Scientist: The target is an RNA methyltransferase from Chloroflexota, an enzyme that transfers methyl groups to RNA. The binder is a nanobody, numbered straight along its chain rather than by an antibody scheme.
Target sequence: MITSPSNPKIQYVRALARRRTRQRERRFIAEGVRLLEEALRAGTVPALVFFTGSVGTAARGRALLAELRERGVPTLRVSDAVMRAMSDTQTPQGILAVLPFPQIAPPPDPSLLLIVDGMRDPGNLGTLLRTAEAAGVQEVFLAPGTVDLYNPKVVRGAMGAHFRLPIRAQDWAEIADAASGMQVLLADVRGEQVYDGVDWRVPSALIVGGEAEGASVRARELAVTRVSIPMRGGTESLNAAVAAAIILFEAARQRRLASRGGAASSRGA
Starting nanobody: EVQLVESGGGLVQAGESLRLSCAASGSLFNFFRLGWYRQPPGKQREGVAAIRASGKIIYAESVKGRFAISKANAKNTVYLQMNSLRPEDTAVYYCKVVLESGIYWGQGTQVTVSS

In silico complex, binder last:
């Protein structure tokens, strides 16, 4: 059992709190039984795992440890004090892994893209990524100014989307190429088109801006139309992740209805 | 309007190769995307390979390293070279072209890979 924070392996984990170290090592930190289960199910195998006795108090935690050991993953017991020293949270979940960056290929010709333009709040980005996966987004681009994808709060908030969804930080030239020939729409509280009046069944890209500055020049140049969500009463705007969720799930609704229009799916009841 | 005609499908044994062609009735010079899709028996149509306007090529993970997409501008033709074929590659293969004028699909060509 590791009881000292000075242990070189513990110092390595703590160094991964820094973006520069994550990028150099091509590795990041994930915490919790559920998140590690998602990583393994998606084929992302940890390089190193740390746990406390609390993880063994439930069947899920015991099963996870057994699977990690069967795969030959170095799995090291640590004291509660050492776990707290490594963890991003005040209430650590008792298990923590060092993971390689996932290598997820996008589909060759995606039909629903999300472009995140300068979102700085890691909680908003985490929620947005979870939502994008759930809504059937096939590729996500993080434009310049967006918080680091592997920020621990983003990883925690995305709830496993990192392991299943192609997500790339790219410059605007790459983003424009990826969106070429698509209907590119910018979420904007003053958008001239209501979001549910758009035909989302055609190949589409949604741009969601950051919390404070409005859309970047490059986002405005790329978008062909701005879309809005009708508001009632005095509500001026929604949280960016919430607005994106509303829009993306309208797209999902339209796409689901189109696929149900196939031959055998004629059960409207 | 652009018409697309696929050819080169057929029955082959596992491990063999086929080359699919997609001839367009108009110019492909200013394309946004060129691609191949396939529909396996009883399954949904899935993307196989695409060329972006930048020339960047993207493959489905299941075919990467075995298939190669290319184009010949002078012939207005898109190709799919399929090597090391497996029974799982059995499908109707469709060409897709995205131009400023719209999105065009071919009629499809059957590829059957026997073990």
């Amino acid at each position: 059992m590791i009881t000292s924070p000075s242990n070189p392996k513990i110092q390595y984990v703590r160094a991964l709190a820094r973006r520069r170290t994550r990028q150099r090592e091509r590795r990041f930190i994930a915490e919790g039984v559920r998140l590690l289960e998602e990583a393994l199910r998606a084929g992302t195998v940890p390089a190193l795992v740390f746990f406390t006795g609390s993880v063994g108090t439930a069947a899920r935690g015991r099963a996870l440890l057994a699977e990690l050991r069967e795969r030959g993953v170095p799995t090291l017991r640590v004291s509660d004090a050492v776990m707290r020293a490594m963890s991003d949270t005040q209430t650590p979940q008792g298990i923590l892994a060092v993971l390689p960056f996932p290598q997820i290929a996008p589909p060759p010709d995606p039909s629903l893209l999300l472009i995140v333009d300068g979102m700085r709040d890691p909680g908003n980005l985490g929620t947005l990524l979870r939502t994008a996966e759930a809504a059937g987004v096939q590729e996500v681009f993080l434009a310049p100014g967006t918080v680091d994808l592997y920020n621990p709060k983003v990883v925690r908030g995305a709830m496993g989307a990192h392991f299943r969804l192609p997500i790339r930080a790219q410059d605007w030239a790459e983003i424009a190429d990826a969106a070429s020939g698509m209907q590119v729409l910018l979420a904007d509280v003053r958008g001239e088109q209501v979001y549910d009046g758009v035909d989302w069944r055609v190949p589409s890209a949604l741009i969601v801006g950051g919390e404070a500055e409005g859309a970047s020049v490059r986002a405005r140049e790329l978008a062909v139309t701005r879309v809005s969500i009708p508001m009632r009463g005095g509500t001026e705007s929604l949280n960016a992740a919430v607005a994106a969720a509303i829009i993306l799930f309208e797209a999902a609704r339209q796409r689901r209805l189109a696929s149900r229009g196939g031959a055998a799916s004629s059960r409207g009841a | 309007e652009v018409q697309l005609v696929e050819s080169g499908g057929g029955l082959v044994q596992a491990g063999e190769s086929l080359r699919l062609s997609c001839a367009a009735s108009g110019s492909l010079f200013n394309f946004f995307r060129l691609g191949w899709y396939r529909q396996p028996p009883g399954k949904q149509r899935e993307g196989v390979a695409a060329i972006r306007a930048s020339g960047k090529i993207i493959y489905a993970e299941s075919v990467k390293g075995r298939f190669a997409i290319s184009k010949a501008n002078a012939k207005n033709t898109v190709y799919l070279q399929m090597n090391s074929l497996r029974p799982e590659d059995t499908a109707v293969y469709y060409c897709k072209v995205v131009l400023e004028s719209g999105i065009y699909w071919g009629q499809g060509t059957q590829v059957t890979v026997s073990s």
How does the starting design sit?

Colleague: First, a caution: both the complexes and the verdicts on binding here are computed from models, and nothing has been measured. In the model, all three binder loops (CDRs) touch the target. In CDR1, Phe32 lies against target Ser180 and Gly181, and Arg33 forms a salt bridge with target Asp109. In CDR2, Arg52 pairs with target Glu139 and Asp177, Ser54 hydrogen-bonds to Asp177 through both backbone and side chain, and Lys56 pairs with Glu174. Ala50 and Ile58 rest on target Pro108. In CDR3, Lys96 pairs with Asp109 and Ile103 meets Pro203. Framework residue Tyr37 also hydrogen-bonds to Asp109.

Scientist: So basic binder residues face acidic target residues. What does Arg52Trp in CDR2 do?

Colleague: Arg52Trp is predicted to weaken binding greatly, so the starting design remains the running best. Arg52 bridges target Glu139 and Asp177 and lies along Ala178. With tryptophan, the model no longer places the binder reliably, so there are no new contacts to read. A likely reason is that tryptophan is large but uncharged and cannot replace the salt bridges.

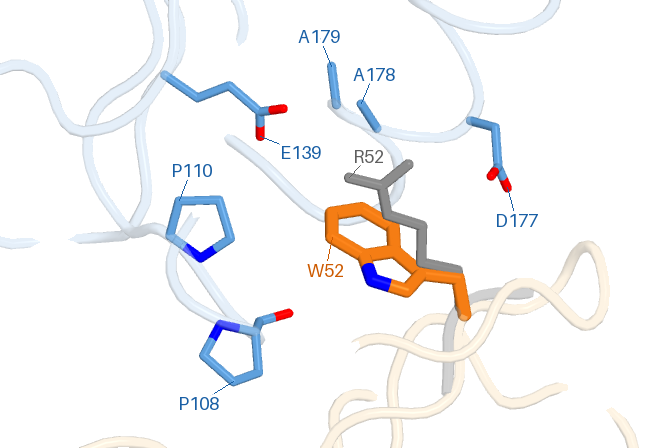
Close-up of Arg52Trp laid onto the earlier design's pose, with the old side chain gray, the new one orange and target residues Pro108, Glu139, Asp177 and Ala178 among those in blue. Only one of the repeated predictions is pictured each time, with dashes for its possible hydrogen bonds; the text counts only contacts that most of the models share.

Scientist: What about a different aromatic there, with a neighbor changed too: Ala50Leu/Arg52Tyr?

Colleague: Predicted binding is far weaker, and the running best stays put. Ala50 touches target Pro108, while Arg52 makes the acidic contacts just described. The double mutant has no dependable modeled pose. Tyrosine also lacks arginine's positive charge, which may matter, but the larger leucine could contribute, and this round cannot separate them.

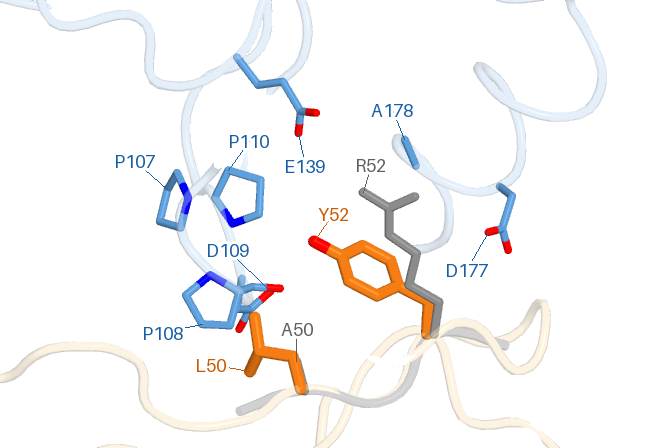
Close-up of Ala50Leu/Arg52Tyr laid onto the earlier design's pose, with target residues including Pro108, Glu139, Asp177 and Ala178.

Scientist: Next along CDR2 is Ser54Tyr. How does it fare?

Colleague: Ser54Tyr is predicted to weaken binding by a large margin and isn't carried forward. Ser54 is small and hydrogen-bonds to target Asp177 through its backbone and its side chain. The model loses its confident placement with tyrosine. Perhaps the much larger side chain doesn't fit where serine sits so close to the target.

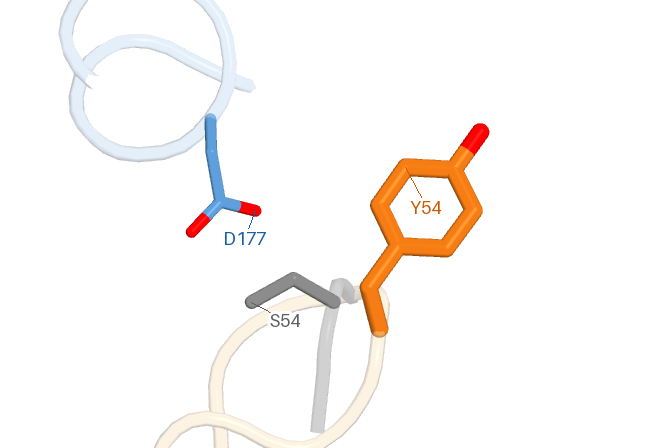
Close-up of Ser54Tyr laid onto the earlier design's pose, with target residue Asp177.

Scientist: Then the end of CDR2, with Ile58Ser. Ile58 rests on a proline, so what happens when it becomes small and polar?

Colleague: This mutation is predicted to strengthen binding, and it becomes part of the running best. Ser58 still touches target Pro108. Elsewhere, binder Glu61 gains a contact with target Ala105, while Arg52 loses its salt bridge with Glu139 but keeps the one with Asp177. Isoleucine's greasy bulk seems unnecessary here, though the contacts don't fully explain the gain.

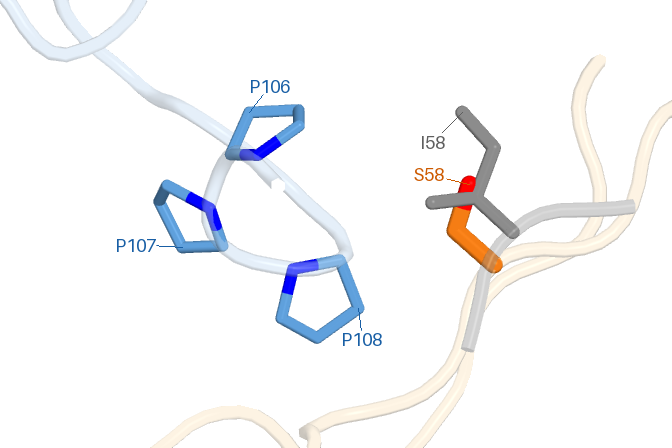
Close-up of Ile58Ser, with target residues Pro106, Pro107 and Pro108.

Scientist: With Ser58 in place, what does Arg52Pro/Tyr59Asn do?

Colleague: Binding is predicted to be much weaker, so the running best is unchanged. Arg52 now pairs with target Asp177 and lies on Ala178, whereas Tyr59 only grazes Pro108. Neither replacement has a reliable modeled pose. Proline's lack of charge is a plausible problem, but the pair was changed together.

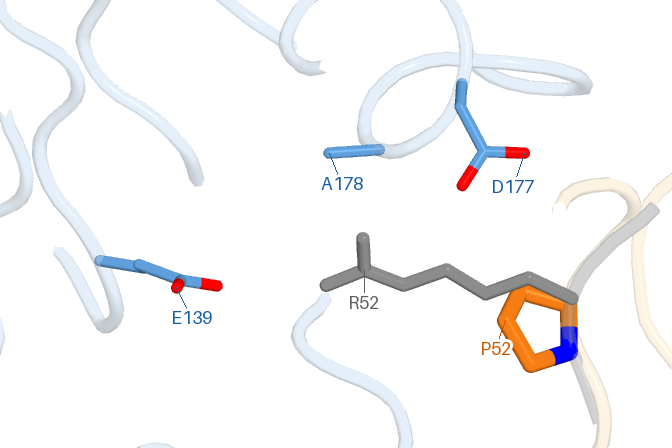
Close-up of Arg52Pro laid onto the earlier design's pose, with target residues Glu139, Asp177 and Ala178.

Scientist: And Arg52Glu/Val98Ala, which reverses the charge at 52 and trims a CDR3 side chain?

Colleague: The prediction is again a large loss, and the pair is dropped. Before the change, Arg52 pairs with target Asp177 and Val98 touches Gly181. Afterward the pose is too uncertain to interpret. Glutamate would put a negative charge near acidic Asp177, where repulsion is likely, although the smaller alanine may also play a part.

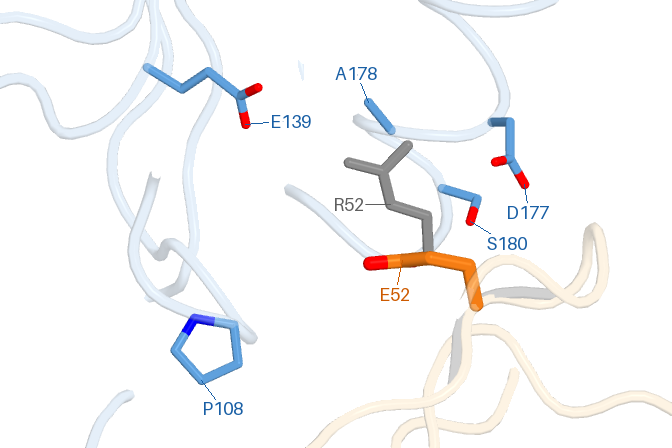
Close-up of Arg52Glu laid onto the earlier design's pose, with target residues Pro108, Glu139, Asp177, Ala178 and Ser180.

Scientist: Lysine keeps the positive charge. What is the result for Phe32Leu/Arg52Lys?

Colleague: Still much weaker in the prediction, and the running best holds. Phe32 sits against target Gly181, and Arg52 makes its Asp177 salt bridge and Ala178 contact. No trustworthy pose remains after the double change. If lysine is responsible, positive charge alone isn't enough at 52, but Phe32Leu clouds the reading.

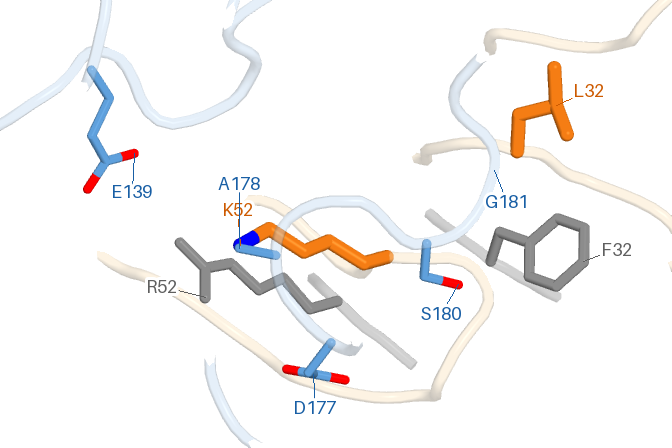
Close-up of Phe32Leu/Arg52Lys, with target residues Glu139, Asp177, Ala178, Ser180 and Gly181.

Scientist: Now the other arginine, in CDR1: Arg33Ser?

Colleague: Arg33Ser is predicted to weaken binding severely, and it isn't kept. Arg33 forms a salt bridge with target Asp109, and its side chain hydrogen-bonds to the backbone of Ala178 and Ser180. The serine version has no confidently modeled pose. Serine is short and uncharged, so it likely cannot stand in for those interactions.

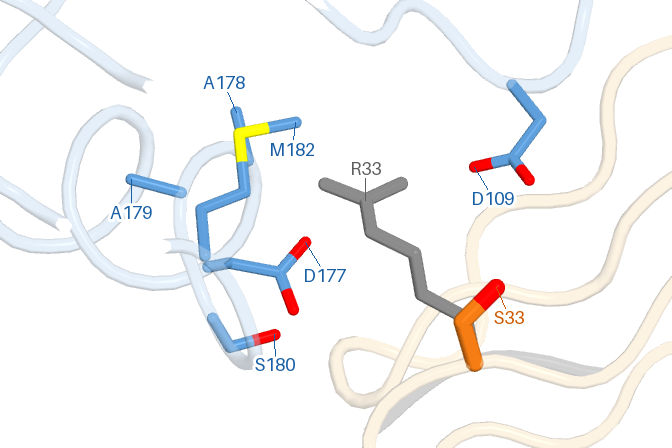
Close-up of Arg33Ser laid onto the earlier design's pose, with target residues Asp109, Asp177, Ala178, Ala179, Ser180 and Met182.

Scientist: Phe32Leu comes back with a different partner, as Phe32Leu/Tyr59Lys. What now?

Colleague: Predicted binding is weaker, though not drastically so, and the running best stays. Leu32 still touches target Gly181, and Lys59 makes the same marginal contact with Pro108 as Tyr59. The listed contacts therefore don't explain the loss. Losing the aromatic ring at 32 is one possibility, but the lysine is another.

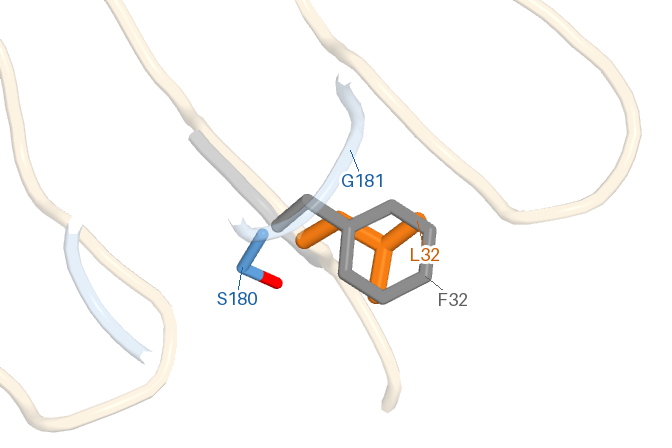
Close-up of Phe32Leu, with target residues Ser180 and Gly181.

Scientist: What if position 32 becomes histidine, alongside a CDR3 change: Phe32His/Glu100Ser?

Colleague: The pair is predicted to strengthen binding and joins the running best. Phe32 touches only target Gly181; His32 reaches both Ser180 and Gly181 and adds a hydrogen bond to Ser180. Histidine is aromatic and polar, which plausibly suits this spot. Residue 100 has no steady target contact before or after, but its share of the gain isn't isolated.

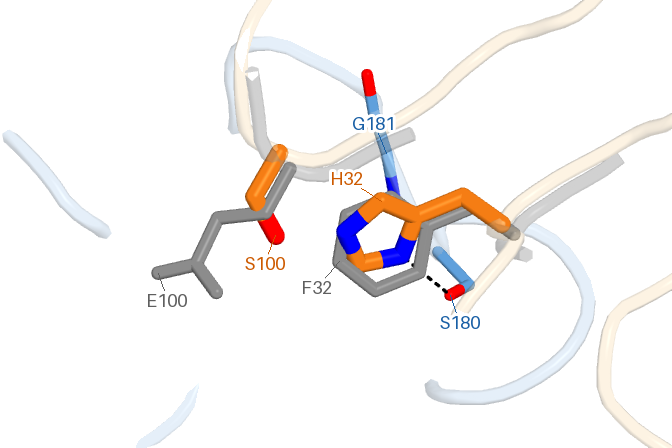
Close-up of Phe32His/Glu100Ser, with target residues Ser180 and Gly181.

Scientist: Building on that, what does Arg52Met/Ser54Gly do?

Colleague: It makes predicted binding far weaker, so neither mutation is retained. Arg52 pairs with target Asp177 and touches Ala178, and Ser54 hydrogen-bonds to the same aspartate. The double mutant has no settled pose in the model. Methionine has no charge and glycine no side-chain hydroxyl, so both could cost contacts with Asp177.

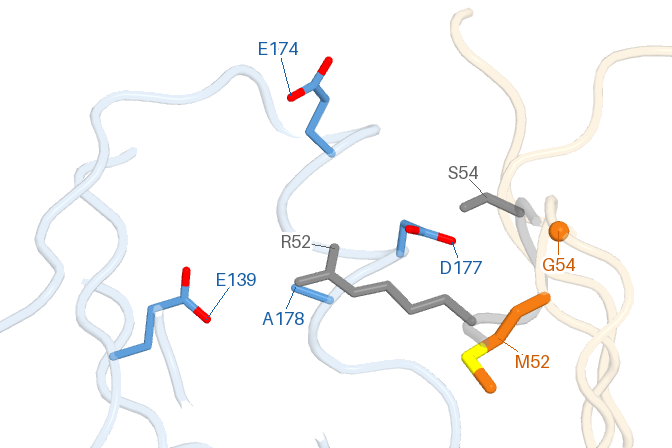
Close-up of Arg52Met/Ser54Gly, with target residues Glu139, Glu174, Asp177 and Ala178.

Scientist: Then Phe29Ser/Val98Met, one mutation in CDR1 and one in CDR3?

Colleague: Predicted binding is stronger, and both mutations enter the running best. Val98 has only a slight contact with target Gly181, while Met98 covers Gly181 and also meets Pro203. The longer nonpolar side chain probably helps there. Residue 29 shows no steady target contact either way, yet this round can't rule out its contribution.

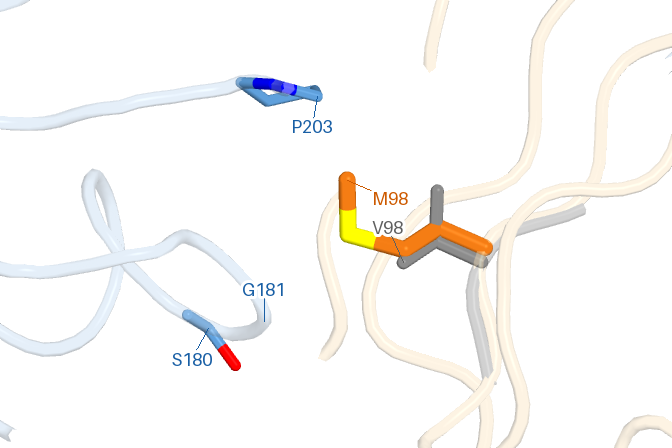
Close-up of Val98Met, with target residues Ser180, Gly181 and Pro203.

Scientist: Back to position 58. How does Ser58His compare?

Colleague: It leaves predicted binding about the same, so Ser58 stays. Either residue rests on target Pro108. The histidine ring makes no additional listed contact, which fits the flat result.

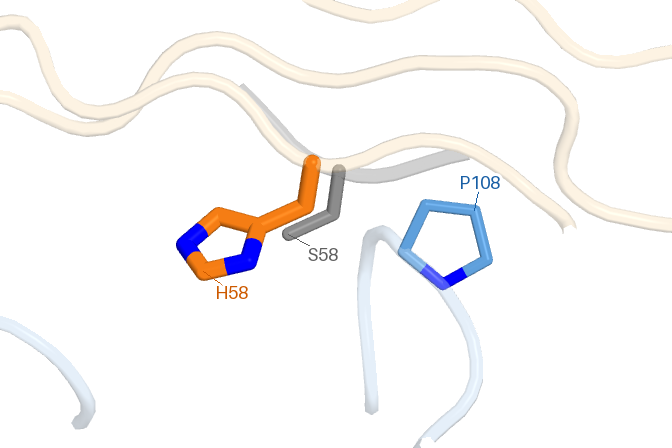
Close-up of Ser58His, with target residue Pro108.

Scientist: And threonine at 58 together with a branched residue at 98, Ser58Thr/Met98Ile?

Colleague: That combination is predicted to weaken binding greatly and is set aside. Thr58 keeps its contact with target Pro108 and even gains a side-chain hydrogen bond to that residue's backbone. Ile98 retains Gly181 but loses Pro203, perhaps because it is shorter than methionine. The whole pose also shifts, so the loss can't be pinned on either mutation.

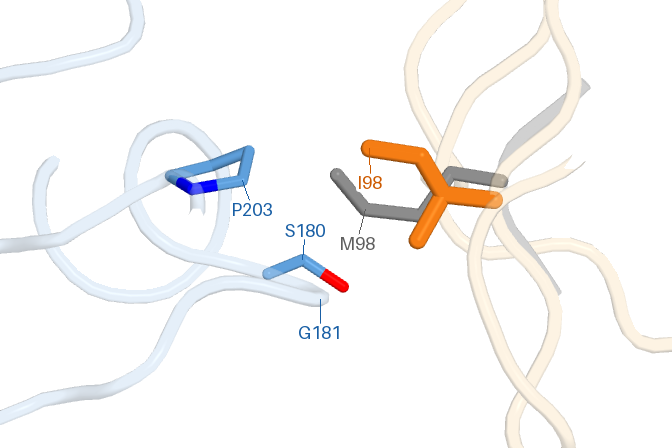
Close-up of Met98Ile, with target residues Ser180, Gly181 and Pro203.

Scientist: What about Arg52Val/Ser54Arg, which removes one arginine and adds another two positions along?

Colleague: It is predicted to weaken binding by a wide margin, leaving the running best intact. Arg52 and Ser54 both engage target Asp177 beforehand; afterward there is no pose worth interpreting. An arginine at 54 apparently doesn't make up for valine at 52, and its bulk may be a problem in its own right.

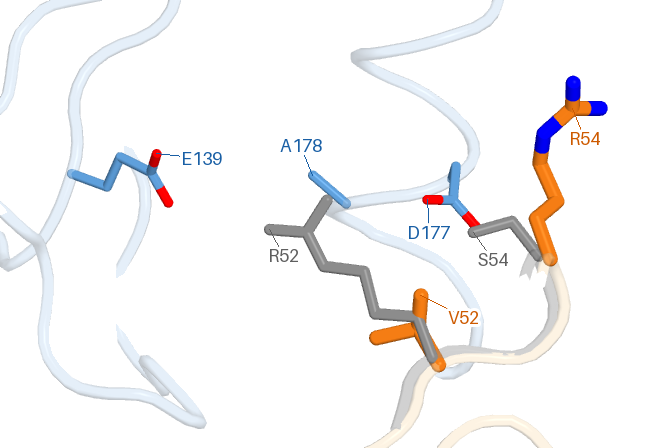
Close-up of Arg52Val/Ser54Arg laid onto the earlier design's pose, with target residues Glu139, Asp177 and Ala178.

Scientist: And Ser58Pro?

Colleague: No real change in predicted binding, so serine is kept. Pro58 touches target Pro108 just as Ser58 does. Position 58 seems tolerant of quite different side chains as long as that contact survives.

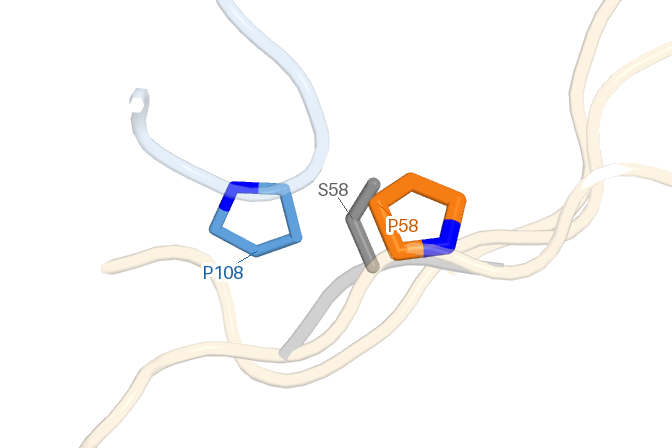
Close-up of Ser58Pro, with target residue Pro108.

Scientist: Where does that leave the design?

Colleague: The overall best carries Phe29Ser, Phe32His, Ile58Ser, Val98Met and Glu100Ser, and its predicted binding is far stronger than the starting design's.
Final nanobody: EVQLVESGGGLVQAGESLRLSCAASGSLSNFHRLGWYRQPPGKQREGVAAIRASGKISYAESVKGRFAISKANAKNTVYLQMNSLRPEDTAVYYCKVMLSSGIYWGQGTQVTVSS

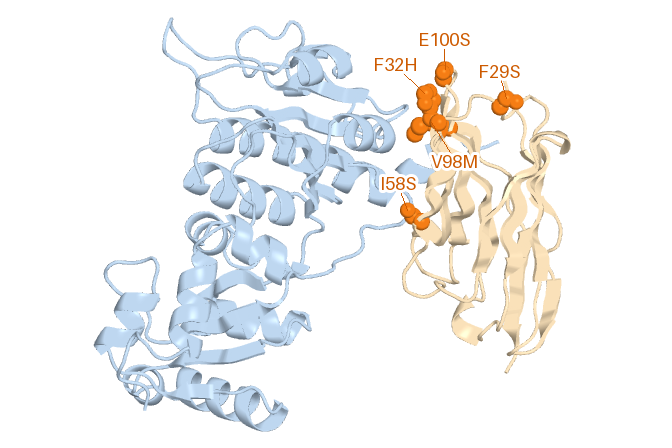
The whole final complex, with the target pale blue, the binder pale orange and the side chains that differ from the start shown as orange spheres.

Scientist: So what does this target want from a binder?

Colleague: The predictions favor basic side chains facing its acidic residues. Arg52 against target Asp177 is the clearest case: every replacement tried fails badly, and tryptophan does so alone. Lysine fails too, though only alongside Phe32Leu. Arg33, facing Asp109, looks similarly important from its single test. Lys56 with Glu174, and Lys96 and Tyr37 with Asp109, appear worth keeping, but they are untested.

Scientist: And the other positions?

Colleague: Keep 54 small and able to hydrogen-bond to Asp177; tyrosine alone is predicted to be very damaging, while glycine and arginine were tried only with Arg52 changes. At 32, an aromatic, polar histidine looks favorable beside Ser180 and Gly181. At 98, a long, nonpolar methionine suits Gly181 and Pro203. Both of those gains came in pairs, so some doubt remains. Position 58 needs only modest contact with Pro108: serine, histidine and proline score alike, and isoleucine is worse. Above all, avoid giving up the arginine at 52 or crowding the serine at 54.